# Mutating a nanobody against yeast ribosomal protein eL18B

The target is large ribosomal subunit protein eL18B from Saccharomyces cerevisiae.

Target sequence: GIDHTSKQHKRSGHRTAPKSDNVYLKLLVKLYTFLARRTDAPFNKVVLKALFLSKINRPPVSVSRIARALKQEGAANKTVVVVGTVTDDARIFEFPKTTVAALRFTAGARAKIVKAGGECITLDQLAVRAPKGQNTLILRGPRNSREAVRHFGMGPHKGKAPRILSTGRKFERARGRRRSKGFKV

Starting nanobody, numbered sequentially along the chain: QVQLVESGGGLVQPGGSLRLSCAASGRSFRYTTMNWVRQPPGKGLEWVSGILPGFGFTTYADSVEGRFTIIRDNDKKMVYLQMTSLKTEDTAVYYCARTSPDYGELDYEGQGTQVTVSS

Structure prediction before any mutation:
Amino acid sequence: GIDHTSKQHKRSGHRTAPKSDNVYLKLLVKLYTFLARRTDAPFNKVVLKALFLSKINRPPVSVSRIARALKQEGAANKTVVVVGTVTDDARIFEFPKTTVAALRFTAGARAKIVKAGGECITLDQLAVRAPKGQNTLILRGPRNSREAVRHFGMGPHKGKAPRILSTGRKFERARGRRRSKGFKV
Amino acid sequence: QVQLVESGGGLVQPGGSLRLSCAASGRSFRYTTMNWVRQPPGKGLEWVSGILPGFGFTTYADSVEGRFTIIRDNDKKMVYLQMTSLKTEDTAVYYCARTSPDYGELDYEGQGTQVTVSS
């Protein structure tokens, strides 16, 4: 096919500012812009880029994911950083004592962190404590778990189902998956 | 429950100056980022300025940068907003607010202080 010869340069399409009107997010962007400029620490640049992301690209991080990350070698005493929401997970009883910095915490997540003897702080409080991001562990939520991603890359040989528009009883009724319909592997 | 009490508003002519004060209570003031927000007539809340506790980083909305100065006094638990070169667009109720770790939002609990800029 014909490629577009008028494209001199393809930028990544990265946001340089958040689209949200959230007042607190604007404060954080100015703060981490200052830190990224003043320090030579890549941590601040990572946090700043994450602040530009849409909600879809900042999925929530569960306390179980935090606990799993803290089991990695050398991670036990690090401050966990989540640019996004930290959520609870009722499936775990034990949570390691740790400081977690995030944009927000659900009530259950905050309760579990505090019960373990840990601490919930804001990203502006993190900037005061660790201006270069020393002794931190940045976590991201699972970006590929949402329903829409299950349908990316559709085509023959890709093993991906079309997105259904409804879960009503008339949709996906035993029409495409019966052996009588040629569904064989 | 922490209370924030704003004062110092009033009527001023364009080009004039005012200094707003915010008295805070509670033990967390020294370690909390403090902010000013405003609500112009018939509009939503608009962030004006913020000041971190530690190294005193201050930041401003583009519309007020160069004209407003935020100051904190941790010993007196006070936050000030020194406003100069006031414009009619600065007319609003001004609120003092603190960062909330639970909600990722600003907490404002005071009544606000009215600033009116008109001839």

Every structure and change in binding described here is a computed prediction, with nothing measured in the lab.

## Mutant 1

Does F to I at position 57 leave the binder's affinity unchanged? No, predicted affinity increases, and this mutant replaces the starting design as the reference. The starting nanobody cannot be placed on the target with confidence, whereas the mutant docks with I57 against the target's helical residues K30, L31 and F34. A compact, branched side chain may fit this largely hydrophobic surface more easily than an aromatic ring.

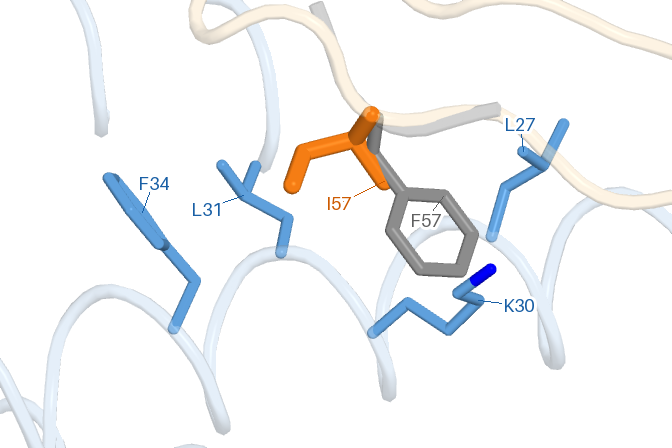
F to I at position 57, with the old binder laid onto the new pose, the old side chain in gray, the new one in orange and target residues L27, K30, L31 and F34 in blue. Only one of the repeated predictions is pictured each time, with dashes for its possible hydrogen bonds; the description keeps to bonds found in a majority of the models.

## Mutant 2

How should F to I at position 55 rank against the reference? Probably below it in predicted binding, so F55 stays. Its ring lies against the target's L31, F34, A127 and V128, of which isoleucine retains only L31. The binder's Y103 also loses its contacts with target N22 and L103. Isoleucine seems too small to span the patch that the ring covers.

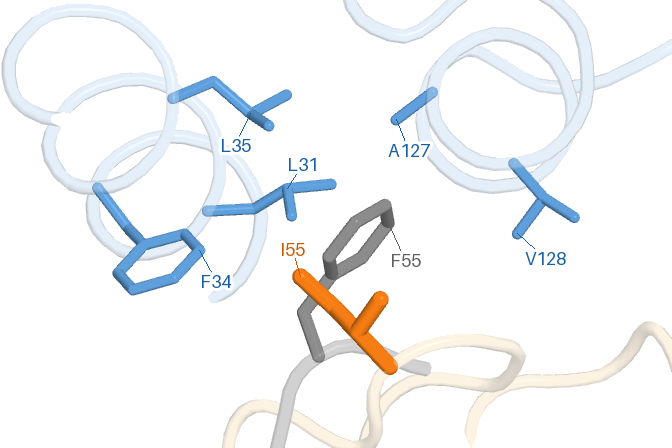
F to I at position 55, beside target residues L31, F34, L35, A127 and V128.

## Mutant 3

Is binding tighter or looser after T to E at position 58? Neither, according to the prediction, and the reference stands. The backbone of T58 forms a hydrogen bond with target K30, while E58 has no lasting contact. The binder shifts, gaining contacts through T33 and W47 and losing others through L52 and F55, changes that may roughly cancel.

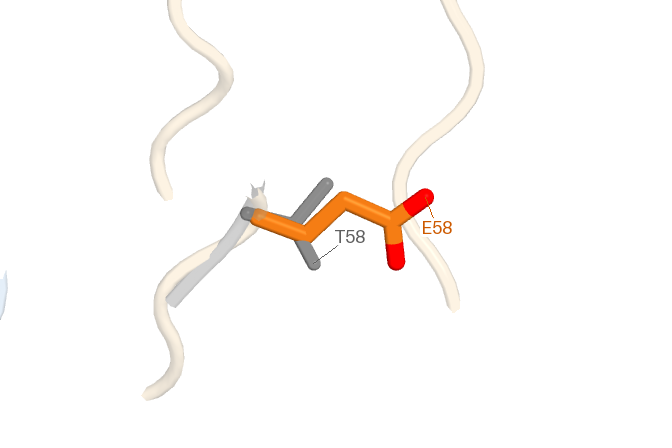
T to E at position 58, with the old binder laid onto the new pose and no target residue near enough to draw.

## Mutant 4

Would the binder hold the target less well with P to Y at position 101? No, it is predicted to bind about as well, and P101 is kept. Proline only brushes the target, whereas tyrosine rests against target R110, C120, I121 and T122 and forms a hydrogen bond with F105, backbone to backbone. Other contacts come and go, with binder I57 losing target L31. A larger footprint at one position evidently need not improve the whole interface.

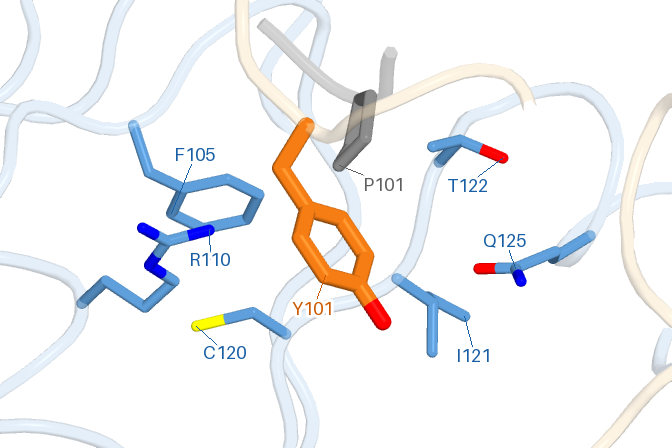
P to Y at position 101, among target residues F105, R110, C120, I121, T122 and Q125.

## Mutant 5

Is the mutant with T to Y at position 33 worth synthesizing for tighter binding? Probably not, as predicted binding is about the same, and T33 stays. Threonine touches target Y24, while tyrosine meets L27, L31 and D124 in a shifted pose. The binder's L52 and F55 lose contacts with those same residues, so the larger ring may simply take over its neighbors' work.

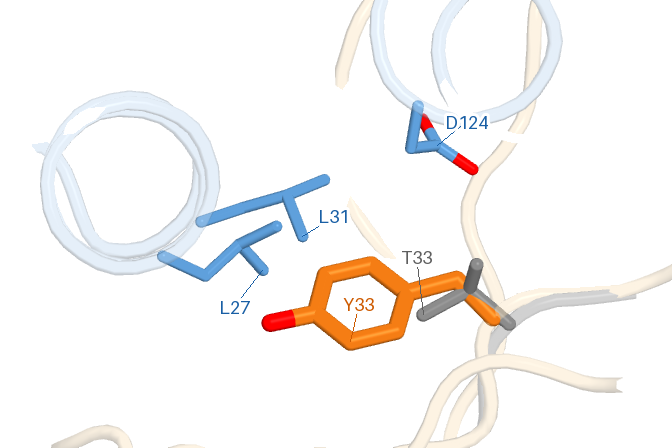
T to Y at position 33, with the old binder laid onto the new pose, near target residues L27, L31 and D124.

## Mutant 6

Does G to H at position 104 make the binder a weaker or stronger partner? A far stronger one, by prediction, and this mutant becomes the reference. Glycine only grazes target Y24. Histidine sits against the target's Y24 and L103 and forms a hydrogen bond to the L103 backbone. Nearby, binder D102 gains a hydrogen bond to the backbone of target F105, although binder Y103 loses contacts. Histidine plausibly suits this site because one ring supplies both a packing surface and a polar partner for the target's backbone.

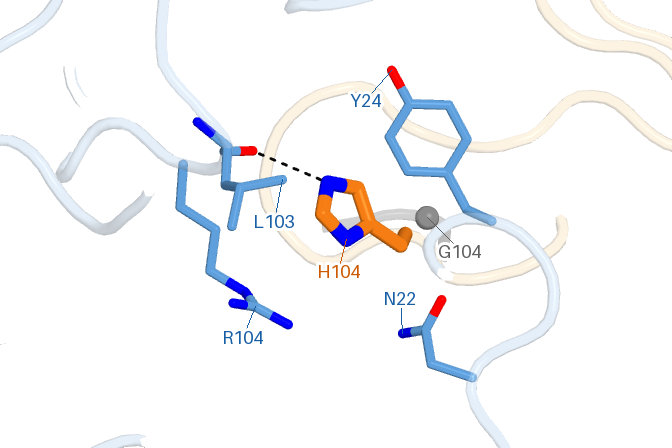
G to H at position 104, beside target residues N22, Y24, L103 and R104.

## Mutant 7

Is affinity intact after G to T at position 54? No, predicted affinity drops, and G54 stays. Glycine has no stable target contact, and threonine adds one with target V128. However, binder I57 loses target F34, and binder D102 loses target F105. Glycine permits backbone shapes that threonine resists, so the mutation may distort the loop carrying the binder's F55 and I57.

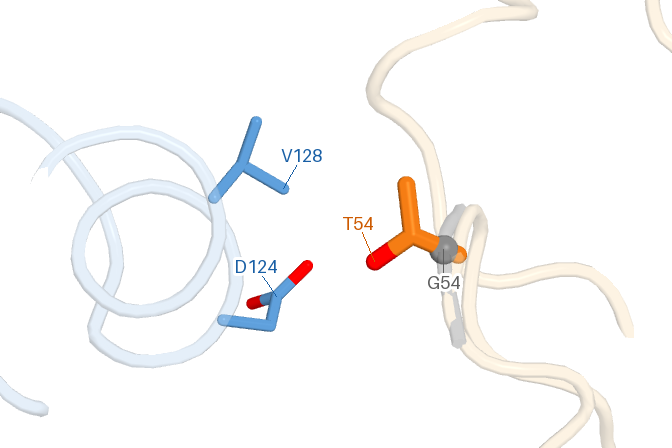
G to T at position 54, near target residues D124 and V128.

## Mutant 8

Where does D to L at position 107 rank against the reference? Level with it in predicted binding, so the mutation is not carried forward. Neither side chain makes sustained contact with the target, which probably explains why exchanging a charge for a hydrophobic group matters so little.

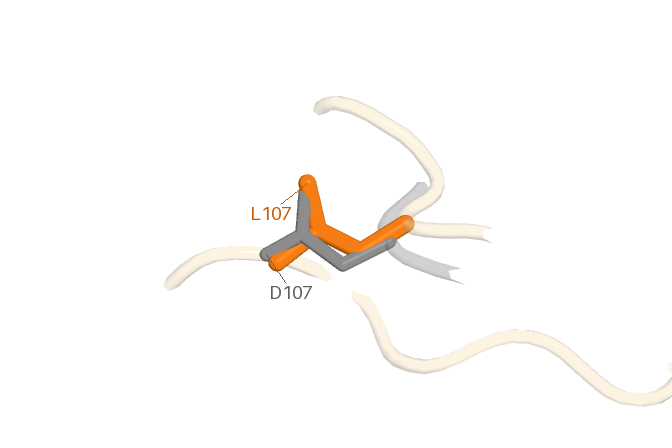
D to L at position 107, with no target residue near enough to draw.

## Mutant 9

Does I to F at position 57 tighten or loosen binding? It is predicted to loosen it greatly, and I57 stays. Isoleucine nestles among the target's L27, K30, L31 and F34, but restoring the original phenylalanine leaves no reliable docking arrangement, even with the binder's H104 present. This supports the idea that the ring fits poorly against this helix.

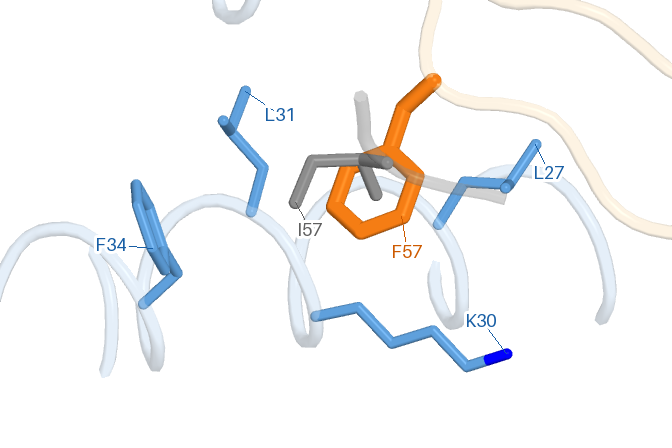
I to F at position 57, with target residues L27, K30, L31 and F34.

## Mutant 10

Would the mutant with H to W at position 104 bind less well than the reference? Yes, that is the prediction, so H104 is kept. Tryptophan preserves the contacts with target Y24 and L103, including the hydrogen bond, and also reaches N22, L25 and R104. Meanwhile, binder D102 trades target F105 for R110. The larger ring may crowd the binder's loop despite touching more of the target.

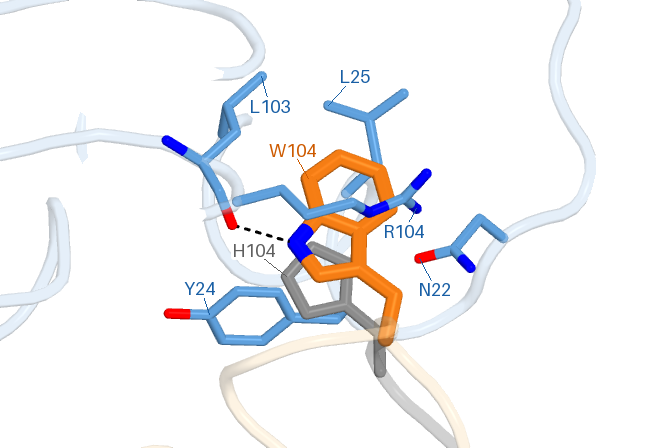
H to W at position 104, among target residues N22, Y24, L25, L103 and R104.

## Mutant 11

If the goal is tighter binding, is F to M at position 55 worth making? No, it is expected to bind far worse, and F55 stays. Phenylalanine bridges the target's L31 and F34 on one helix and A127 and V128 on another. With methionine, the binder has no dependable placement at all. Together with the isoleucine result, this suggests that the site needs a broad, rigid ring as well as hydrophobicity.

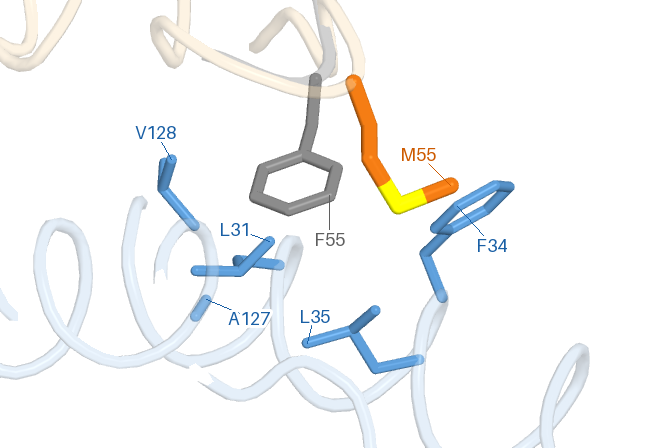
F to M at position 55, with target residues L31, F34, L35, A127 and V128.

## Mutant 12

Is the binder a weaker or stronger partner with I to V at position 57? Apparently neither, as modelled, and the reference is unchanged. Valine keeps target L27, K30 and L31 but misses F34, which binder F55 also loses. New contacts appear farther away, with target I2 and T5. The site seems to tolerate a smaller side chain of the same branched, aliphatic kind.

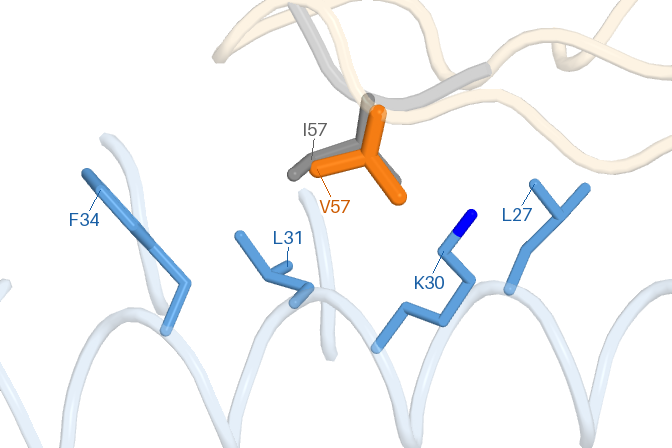
I to V at position 57, beside target residues L27, K30, L31 and F34.

## Mutant 13

Does Y to S at position 31 preserve affinity? Yes, predicted affinity is intact, though without a gain Y31 stays. Both residues touch target Q125, so the ring appears dispensable. Binder D102 again trades target F105 for R110, this time at no clear cost, which suggests that losing F105 cannot by itself explain mutants 7 and 10.

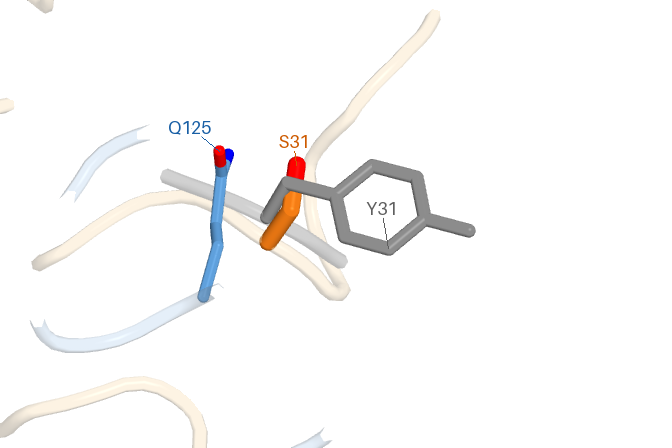
Y to S at position 31, next to target residue Q125.

## Mutant 14

How does P to Y at position 53 compare with the reference? The two are level in computed binding, and P53 is retained. Proline lies against target D124, while tyrosine meets V128, about a turn along the same helix. One contact appears to substitute for the other.

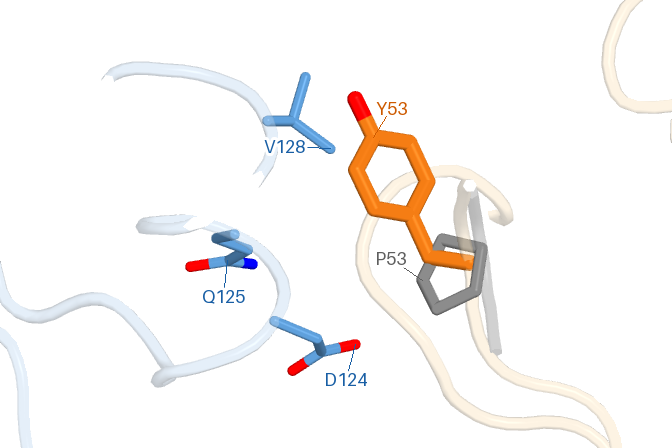
P to Y at position 53, near target residues D124, Q125 and V128.

## Mutant 15

Is binding tighter or looser with P to K at position 53? Much looser in the prediction, so P53 stays. Although proline touches the target's acidic D124, lysine forms no salt bridge there, nor any other persistent contact. The binder moves, picking up contacts elsewhere while its T33 and L52 leave target Y24. Since tyrosine is tolerated, the likelier problem is accommodating a long, charged side chain, rather than losing proline.

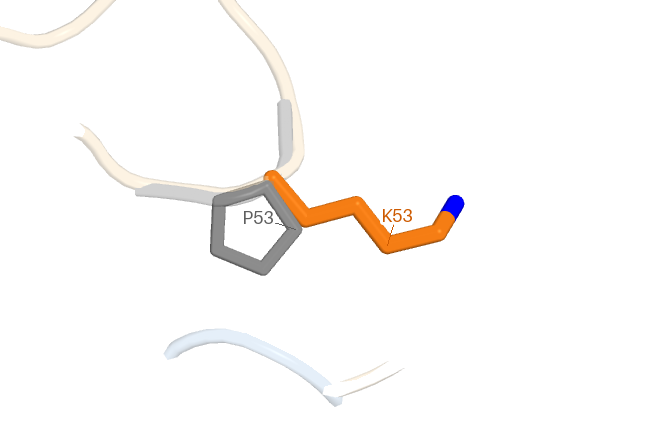
P to K at position 53, with the old binder laid onto the new pose and no target residue near enough to draw.

## Mutant 16

Would Y to D at position 31 make the nanobody bind less well? No, it is expected to bind about as well, and the reference stands. Aspartate keeps the contact with target Q125 and adds a hydrogen bond to it through its own backbone, while the binder's D102 and H104 lose some contacts. With aromatic, small polar and acidic residues faring alike, position 31 looks permissive.

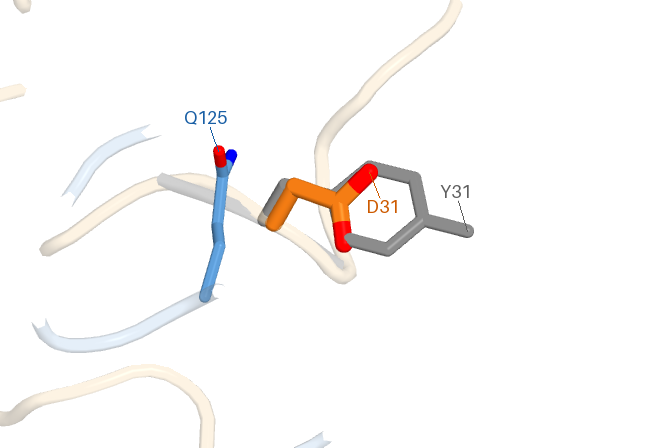
Y to D at position 31, next to target residue Q125.

## Mutant 17

Is P to Q at position 101 worth synthesizing in pursuit of tighter binding? No, predicted binding is worse, and P101 stays. Proline skims target L103, and glutamine makes only glancing contact with L103, R110, T122 and Q125. The binder's D102 and H104 lose the same contacts as in mutant 16, so those losses do not explain the drop. Perhaps glutamine gives up proline's rigidity without the compensating packing that tyrosine offers.

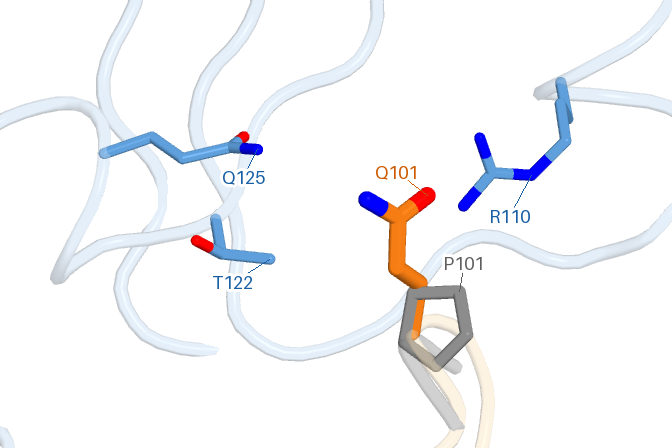
P to Q at position 101, near target residues R110, T122 and Q125.

## Mutant 18

Does Y to T at position 103 give a weaker or stronger partner for the target? A stronger one, the prediction indicates, and this mutant becomes the reference. Both side chains make only faint contact with target R104, so the contacts do not explain the gain. One possibility is that removing a bulky, little-used ring helps the loop settle.

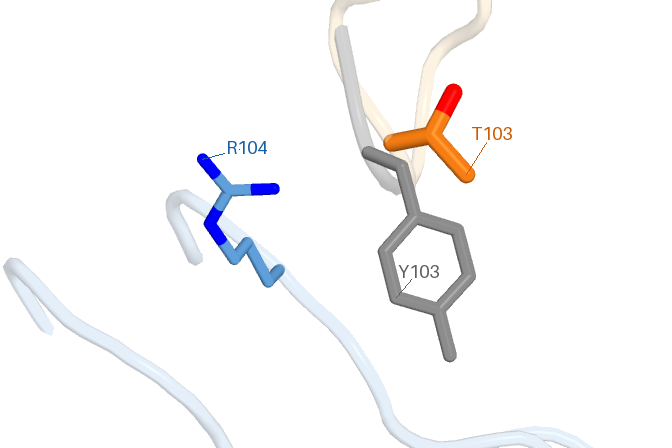
Y to T at position 103, next to target residue R104.

## Mutant 19

With the binder's T103 now in place, does D to L at position 107 leave affinity intact? Yes, predicted affinity is about the same, and D107 stays. As in mutant 8, neither residue engages the target consistently, so the position appears to lie outside the interface.

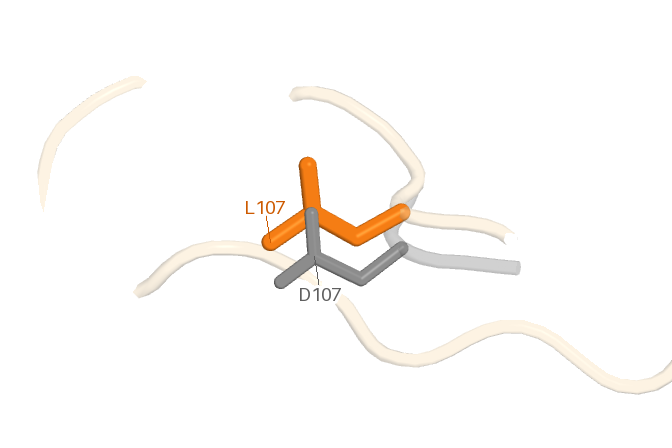
D to L at position 107, with no target residue near enough to draw.

## The final design and what the target favors

The best design is mutant 18, which carries F to I at position 57, Y to T at position 103 and G to H at position 104. It is predicted to bind far better than the starting nanobody, and its interface is modelled with confidence.

Final sequence: QVQLVESGGGLVQPGGSLRLSCAASGRSFRYTTMNWVRQPPGKGLEWVSGILPGFGITTYADSVEGRFTIIRDNDKKMVYLQMTSLKTEDTAVYYCARTSPDTHELDYEGQGTQVTVSS

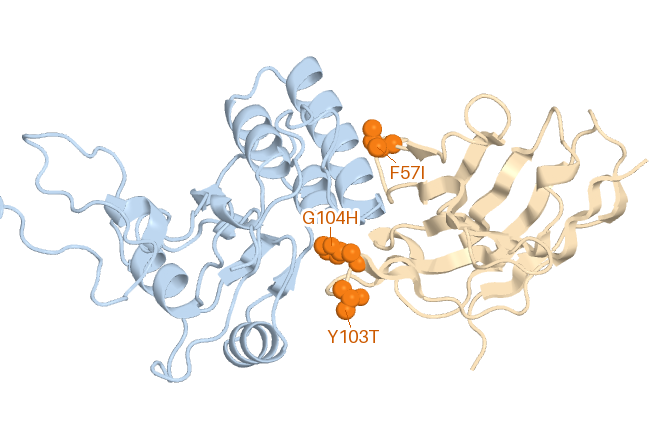
The whole final complex, with the target in pale blue, the binder in pale orange and the side chains that differ from the start as orange spheres.

The predictions favor a binder that covers the target's hydrophobic helical surface with well-fitting side chains. At binder position 57, that means a branched aliphatic residue, isoleucine or valine, against target L27, K30 and L31. At position 55 it means phenylalanine, which in the final design spans target L31, F34, L35, A127 and V128. The binder's L52 adjoins them, touching target Y24, L27, L31 and D124, while its T33, W47, T58, T59 and T99 add contacts along the target helix that holds Y24 and K30.

Beside the target's loop from L103 to F105, the predictions favor histidine at binder position 104, where it combines packing with a hydrogen bond, and threonine over tyrosine at position 103. In the final design, binder D102 adds hydrogen bonds with target R104 and F105 and a salt bridge with R110, though no mutation tests it directly. Binder positions 31 and 107 are indifferent to the replacements tried.

The binder residues that the predictions disfavor are phenylalanine at 57, methionine and probably isoleucine at 55, lysine at 53, threonine in place of glycine at 54, glutamine at 101, and either glycine or tryptophan at 104. On this target, a side chain of suitable shape appears to matter more than one that simply touches more residues.